User: A lone cysteine lies among the loops of this site on homocysteine S-methyltransferase. What does a nanobody need to bind there?

Target sequence: MTKVTILDGGMGRELKRIGAPFSQPLWSAQALIESPKHVAQAHLGFIEAGAEIITVNSYACVPFHLGEELYAEQGAQLAEKAAKIARDTVTESQKEVLVAGSIPPAFGSYRPDLFEAQKALEISDTLFKAQEPHVDIWLAETVASIAEAKVITQVLSKTDKPSYISYTLIDEVDEPARLRSGELVTDAVAQLLKTNASGIFFNCSIPEVVEQAIKDVNQVLEKAGKTLTIGVFANSFTPIKSGHQPMTPSKSYATSLLWNI

Starting nanobody: EVQLVESGGGVVQPGRSLRLSCAASGFTDDDSLLSWVRQAPGKGLEWIGDIWYDGHTNYNPSLKSLVTISRDDSTNTLYLQMNSLRAEDTAIYYCAKGDPEDPHDDPLWGKGTLVTVSS

Structure prediction before any mutation:
Amino acid sequence: MTKVTILDGGMGRELKRIGAPFSQPLWSAQALIESPKHVAQAHLGFIEAGAEIITVNSYACVPFHLGEELYAEQGAQLAEKAAKIARDTVTESQKEVLVAGSIPPAFGSYRPDLFEAQKALEISDTLFKAQEPHVDIWLAETVASIAEAKVITQVLSKTDKPSYISYTLIDEVDEPARLRSGELVTDAVAQLLKTNASGIFFNCSIPEVVEQAIKDVNQVLEKAGKTLTIGVFANSFTPIKSGHQPMTPSKSYATSLLWNI
Amino acid sequence: EVQLVESGGGVVQPGRSLRLSCAASGFTDDDSLLSWVRQAPGKGLEWIGDIWYDGHTNYNPSLKSLVTISRDDSTNTLYLQMNSLRAEDTAIYYCAKGDPEDPHDDPLWGKGTLVTVSS
Repeated sequence: MTKVTILDGGMGRELKRIGAPFSQPLWSAQALIESPKHVAQAHLGFIEAGAEIITVNSYACVPFHLGEELYAEQGAQLAEKAAKIARDTVTESQKEVLVAGSIPPAFGSYRPDLFEAQKALEISDTLFKAQEPHVDIWLAETVASIAEAKVITQVLSKTDKPSYISYTLIDEVDEPARLRSGELVTDAVAQLLKTNASGIFFNCSIPEVVEQAIKDVNQVLEKAGKTLTIGVFANSFTPIKSGHQPMTPSKSYATSLLWNI
Repeated sequence: EVQLVESGGGVVQPGRSLRLSCAASGFTDDDSLLSWVRQAPGKGLEWIGDIWYDGHTNYNPSLKSLVTISRDDSTNTLYLQMNSLRAEDTAIYYCAKGDPEDPHDDPLWGKGTLVTVSS
């Protein structure tokens, strides 16, 4: 039976909307550094809009975004600060909301070509340790290759908390489904079954390709006699016609996560 | 306000080349991920490829030999060069802007430009 869970919306878009400090290349990390109240306000806004999971604002806490010097000096501290802000916001809200720790692609989203395993392990381990005391679950998003997933799952093997690996796909509908790297989804599932991961998700991909990916996952699980939670983010690359009405703020700041499909 | 406007579509004969443009306005951000996506009549979306701020490109493997994506930062314009056009390349072509560091955000889409490949 499909379960729908409301996930938080885009942190960067919300920070801009509420007037938080925001500059590139620091992106959401600038608000974390200069105005942590705005980070808490964004989390609370998502919670009030009905989010059942909020995600720690640590996605930009990697050398790729902070730069090597700032990351070396404060990367772990910023990630811990982000996790604590998320936890404190949930506690103060008195709502039943989970805090998801965030493990981003260590070398930037959609860039499996930049991946280097030893450095990725060091970065991901640093982010894991910084967030772990403050989170309920783990979410690694926009994973583009099996090599990236191996590093992330190696780091996450050190916790008993549920972890979910969300892959991004090549948006080509023909069988079989492939990760952005070109690797098969069936091979990604096989690797994930050797880990302590609780589920496999898909984000930032078109619905038709995600449907094929789910079929490919189920084929592997059935053959292996194994189970994983399967989920999808409801966001999509849906074209908007000229003159389309803006979304309402309370509804436009949430993403649906579909479980057990 | 951020807007993406595609242009350069029209009717073209098979075997010819066509270059589409996507003019971006309302931002000067240089860490965007810009993409081309198309939708043929009666079919779903098909990702063509994308380009990062540093010029790195990724392509749909089935289209890689037929297309080239480029950008001109001085005019904030994204291009799609298509060669050896075929009837199956008839589609509405969209550009999209994503924020690669905000995985929960929806991408911004243009309104599209129609390409018809026909004798």

Advisor: The structures and binding outcomes here all come from computer prediction, with none measured. Numbering runs sequentially along each chain, without an antibody scheme. The nanobody's CDR3 loop reaches toward target Asp8, Arg13 and Glu141, its CDR2 meets target Tyr110 and Arg111, and its framework lies against target Asp171.

User: What does glutamate in place of Asp106 do in CDR3?

Advisor: Predicted affinity holds steady. The aspartate only grazes target Asn235, Ser236 and Met247, while the glutamate's backbone hydrogen-bonds to target Arg13. That brings no clear benefit, so the starting sequence remains the working design.

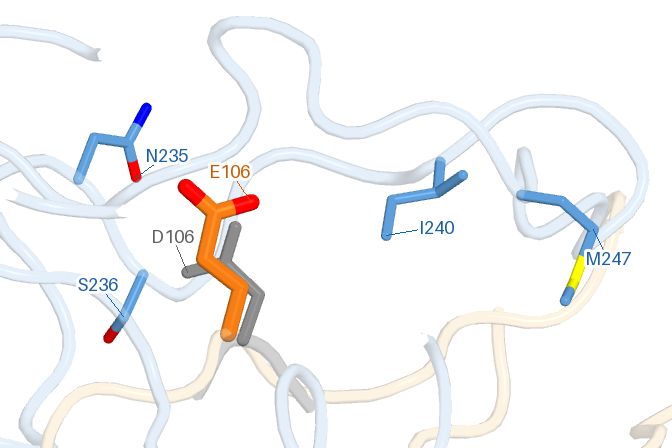
Glutamate (orange) in place of Asp106 (gray), with target Asn235, Ser236 and Met247 (blue). Here and below, any dashes link polar atoms that lie close in one sampled model; a bond that most other predictions lack is treated as absent in the text.

User: And leucine in place of Asp102 with glycine in place of Asp105?

Advisor: This variant is less likely to bind, by the model, and is dropped. In CDR3, Asp102 hydrogen-bonds to the backbone of target Met11, Gly12 and Arg13, and Asp105 forms a salt bridge with that arginine. Neither replacement side chain can make those bonds, but the variant has no reliable pose, and the mutations cannot be judged separately.

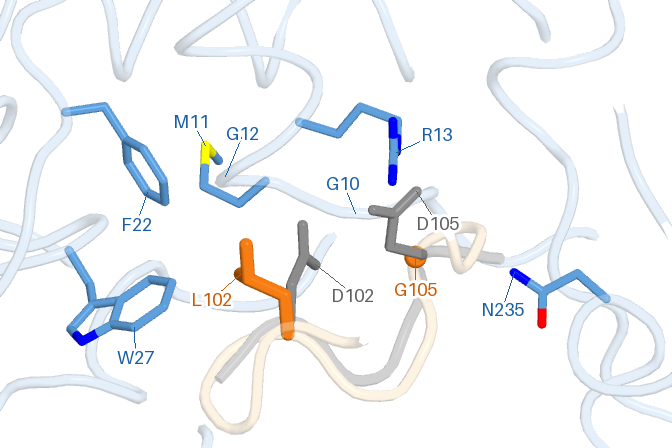
Leucine in place of Asp102 and glycine in place of Asp105, with target Gly10 through Arg13.

User: What about glutamate in place of Asp50 with methionine in place of Asp102?

Advisor: Predicted affinity falls. Asp50 in CDR2 pairs with target Arg180. A longer acid might fit that bridge poorly, or methionine might fail to replace Asp102's hydrogen bonds. Without a dependable pose, both remain guesses.

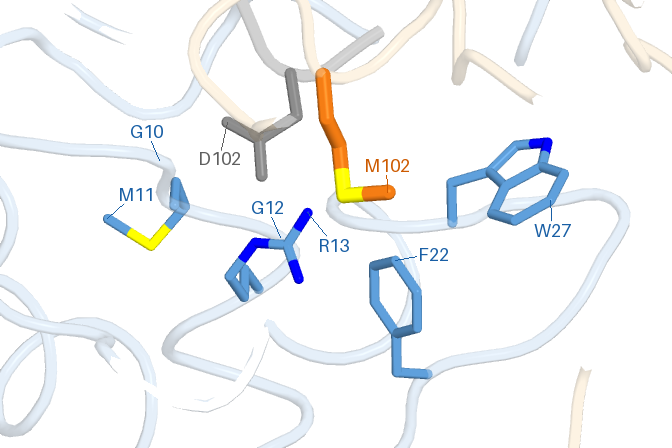
Methionine in place of Asp102, with target Met11, Gly12 and Arg13.

User: How about leucine in place of Asp31 with tyrosine in place of Asp105?

Advisor: The predicted effect is neutral, and neither is kept. Position 31 in CDR1 loosens its contact with target Gln24. Tyr105 gives up the bridge to target Arg13 and merely brushes target Asn235. The bridge may be dispensable, though other contacts also change.

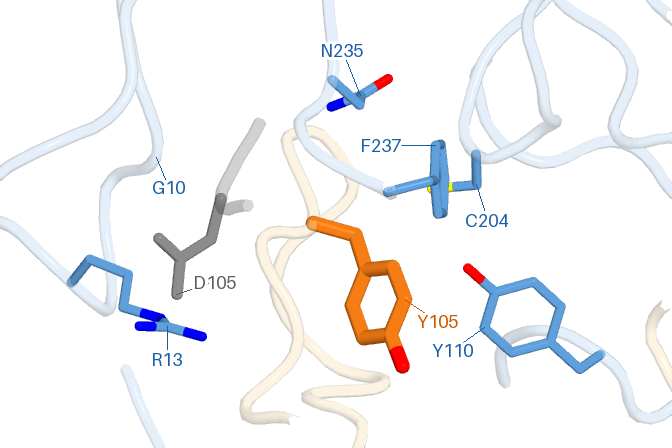
Tyrosine in place of Asp105, with target Arg13 and Asn235.

User: What happens with serine in place of Asp106?

Advisor: It is level with the working design by the score. Like glutamate, serine trades glancing contacts for a backbone hydrogen bond to target Arg13. This position seems to have little need for a negative charge.

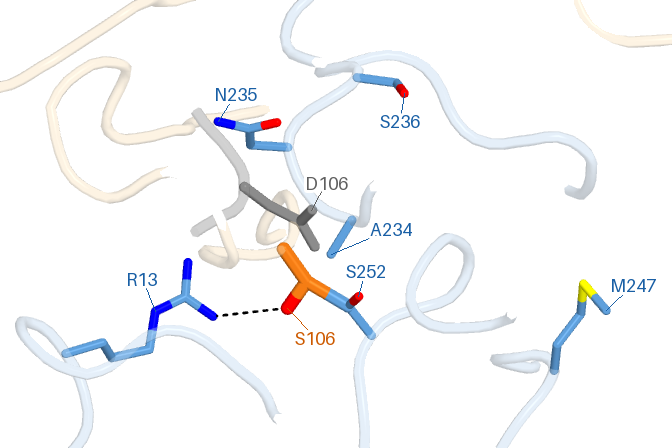
Serine in place of Asp106, with target Arg13, Asn235 and Ser236.

User: And isoleucine in place of Leu33 with serine in place of His104?

Advisor: The predicted effect is negative. Leu33 in CDR1 rests against target Tyr110. His104 in CDR3 nestles among target Leu7, Gly9 and Phe233 and hydrogen-bonds to target Asp8 and Glu141. Serine may be too short to fill that pocket, but the variant cannot be placed reliably, and isoleucine could contribute.

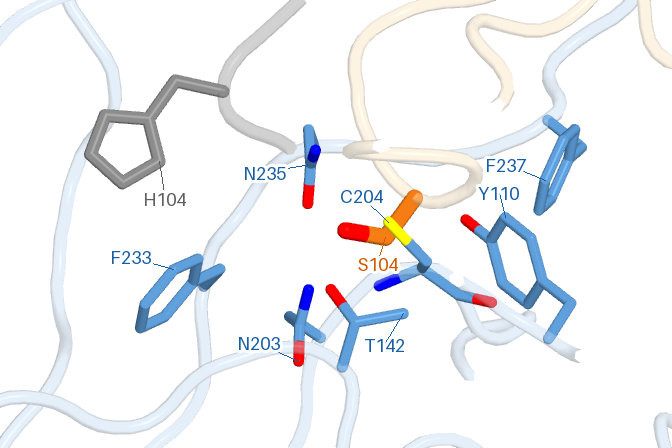
Serine in place of His104, laid onto the earlier design's pose, with target Asn203, Cys204 and Phe233.

User: What does aspartate in place of Glu101 do?

Advisor: Predicted affinity is about the same. Glu101 in CDR3 lies against target Trp27 and Tyr59 and hydrogen-bonds to target His65. The shorter acid bonds to target Ser28 instead, apparently an even trade. Glu101 stays.

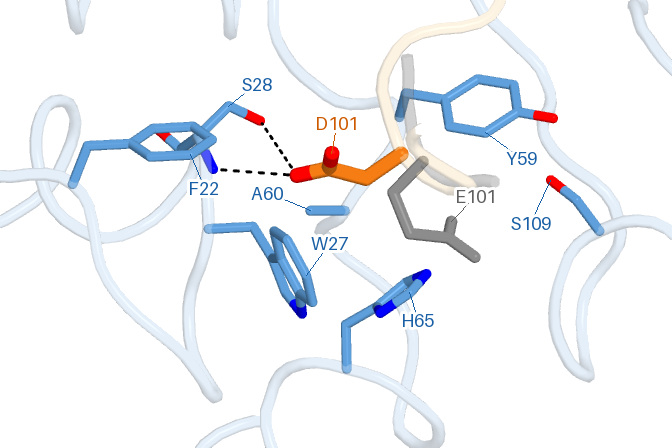
Aspartate in place of Glu101, with target Trp27, Ser28 and His65.

User: How about serine in place of Asn58 with lysine in place of Asp105?

Advisor: That variant is inferior by the score. Asn58 in CDR2 hardly meets target Tyr110, while lysine puts a positive charge where an acid pairs with target Arg13. Repulsion is plausible, though there is no trustworthy pose and lysine's effect is not isolated.

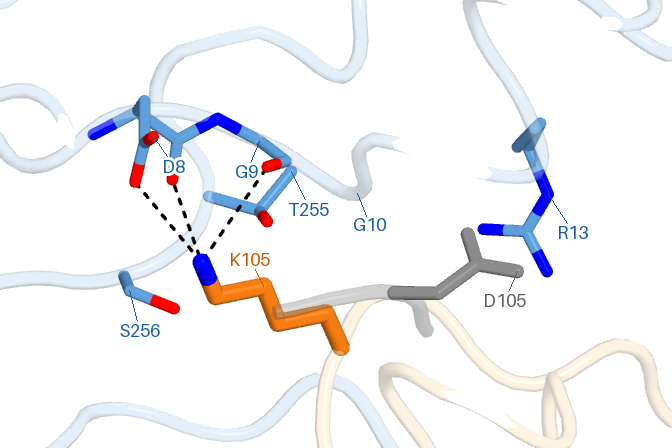
Lysine in place of Asp105, with target Asp8 and Arg13.

User: And serine in place of Asp31?

Advisor: By the model, it is about as likely to bind. Position 31 moves its contact from target Gln24 to Trp27, and the framework loses contacts with target Glu172. The working design is still the starting sequence.

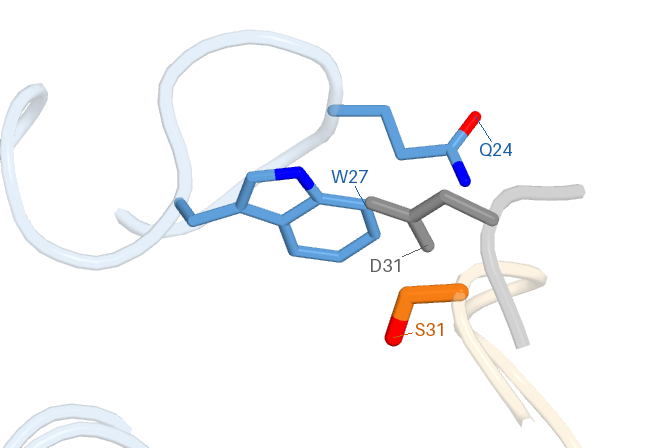
Serine in place of Asp31, with target Gln24 and Trp27.

User: What about phenylalanine in place of Trp52 with histidine in place of Gly98?

Advisor: Predicted affinity rises, and both enter the working design. In CDR2, the smaller ring keeps tryptophan's contacts with target Tyr110 and Arg111 but leaves target Ser109. In CDR3, glycine has no steady partner, whereas His98 hydrogen-bonds to target Tyr110 and presses against it and target Phe237. Filling unused space may explain the gain, but neither mutation can take sole credit.

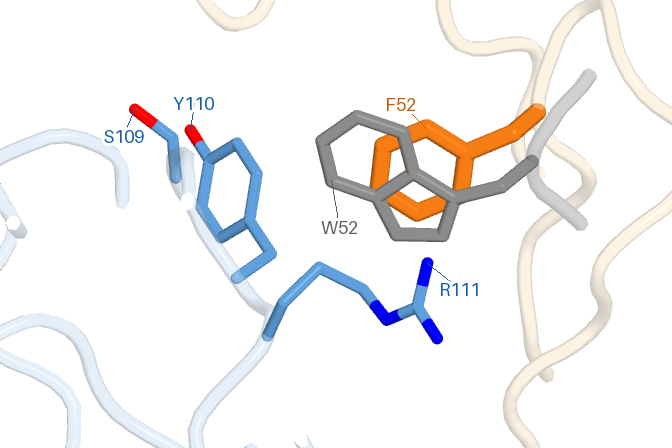
Phenylalanine in place of Trp52, with target Ser109, Tyr110 and Arg111.

User: And arginine in place of both His104 and Pro107?

Advisor: The variant is more likely to bind, by the model, and becomes the working design. Arg104 forms salt bridges with target Asp8 and Glu141, where histidine makes hydrogen bonds. Further along CDR3, Arg107 exchanges proline's contact with target Phe237 for a bridge to target Asp171. Both put positive charge beside acids, so either could be responsible.

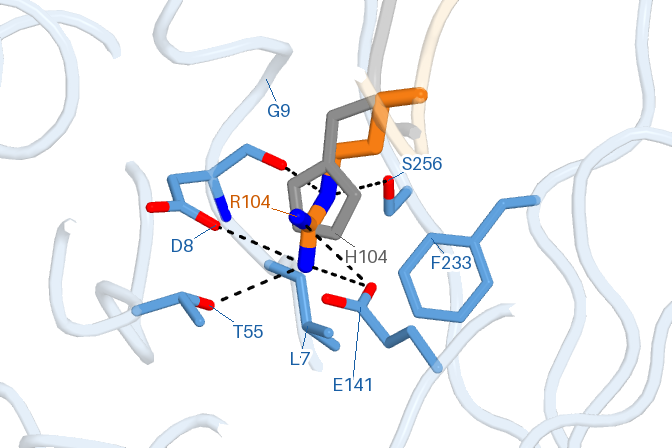
Arginine in place of His104, with target Asp8, Thr55 and Glu141.

User: What does lysine in place of Arg104 do?

Advisor: The predicted effect is neutral, so arginine stays. Although the pose shifts, lysine retains the bridges to target Asp8 and Glu141 and a hydrogen bond to target Thr55. The two long, basic side chains appear to do similar work.

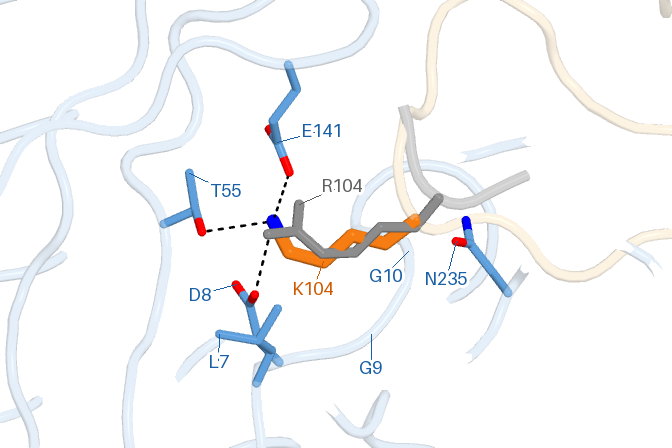
Lysine in place of Arg104, with target Asp8, Thr55 and Glu141.

User: How about alanine in place of Asp105?

Advisor: It is superior by the score and is carried forward. The salt bridge to target Arg13 disappears, leaving only a faint contact, which does not itself explain the gain. Elsewhere, nanobody Tyr94, Pro100 and Glu101 pick up contacts with target Ile240, Trp27 and Tyr59, respectively, while Pro100 stops resting on target Tyr110. A small, neutral residue may let the loop settle better.

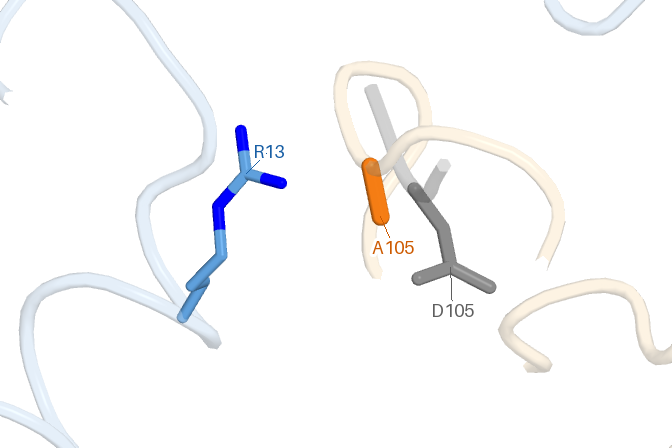
Alanine in place of Asp105, with target Arg13.

User: And serine in place of Asp102?

Advisor: Predicted affinity falls, so aspartate stays. Asp102 sits against target Gly10 and hydrogen-bonds to the backbone of target Gly12 and Arg13. Serine loses those bonds and scarcely reaches target Gly10. This single mutation isolates the position, suggesting that a carboxylate suits this run of backbone amides better than a short hydroxyl does.

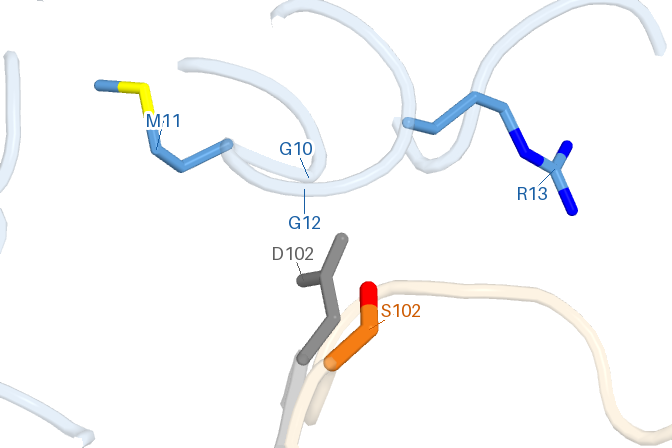
Serine in place of Asp102, with target Gly10 through Arg13.

User: What about tyrosine in place of Arg104?

Advisor: The predicted effect is positive, and tyrosine joins the working design. Arginine's bridges to target Asp8 and Glu141 go. Tyrosine hydrogen-bonds to both the side chain and backbone of target Asp8 and lies against target Gly9, Gly10 and Phe233. A flat ring with a polar tip may suit this glycine-lined pocket well enough to outweigh the lost charge pairing.

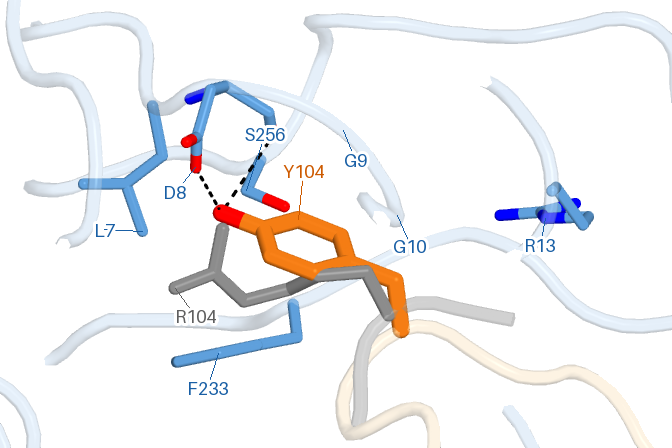
Tyrosine in place of Arg104, with target Asp8, Gly9, Gly10 and Phe233.

User: Which design comes out best overall?

Advisor: The one carrying Phe52, His98, Tyr104, Ala105 and Arg107, which is far superior to the start by the score and has a confidently predicted interface.

Its sequence: EVQLVESGGGVVQPGRSLRLSCAASGFTDDDSLLSWVRQAPGKGLEWIGDIFYDGHTNYNPSLKSLVTISRDDSTNTLYLQMNSLRAEDTAIYYCAKHDPEDPYADRLWGKGTLVTVSS

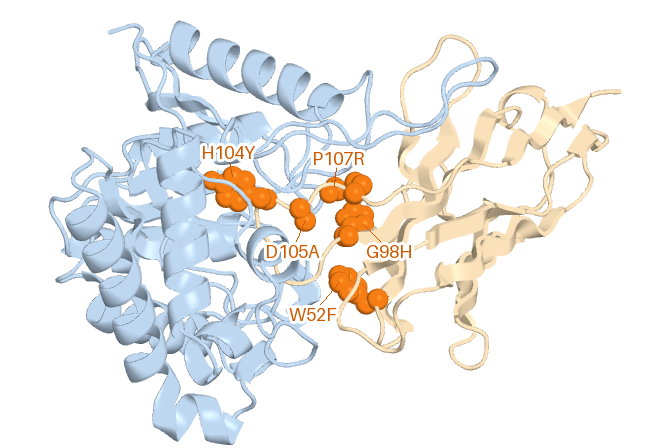
The final complex, with the target pale blue, the nanobody pale orange and side chains that differ from the start as orange spheres.

User: What does this target want from a binder?

Advisor: The predictions favor a large side chain at nanobody position 104 that hydrogen-bonds to target Asp8, with tyrosine the best of those tried. They prefer alanine to aspartate at 105, despite the lost salt bridge. They also favor keeping Asp102, although that evidence predates Tyr104 and the final model shows no steady contact for it.

Nanobody Phe52 and His98 place rings against target Tyr110, and Arg107 pairs with target Asp171, though support for each comes only from paired mutations. The modelled interface also rests on nanobody acids: Asp50 with target Arg180, Asp54 with target Arg111, and Glu101 beside target Trp27 and Ser28. Framework Trp47 adds a backbone bond to target Asp171.

Nanobody positions 31 and 106 tolerate the replacements tried. The predictions argue against giving up the acid at 102 and, less certainly, against serine at 104 or lysine at 105.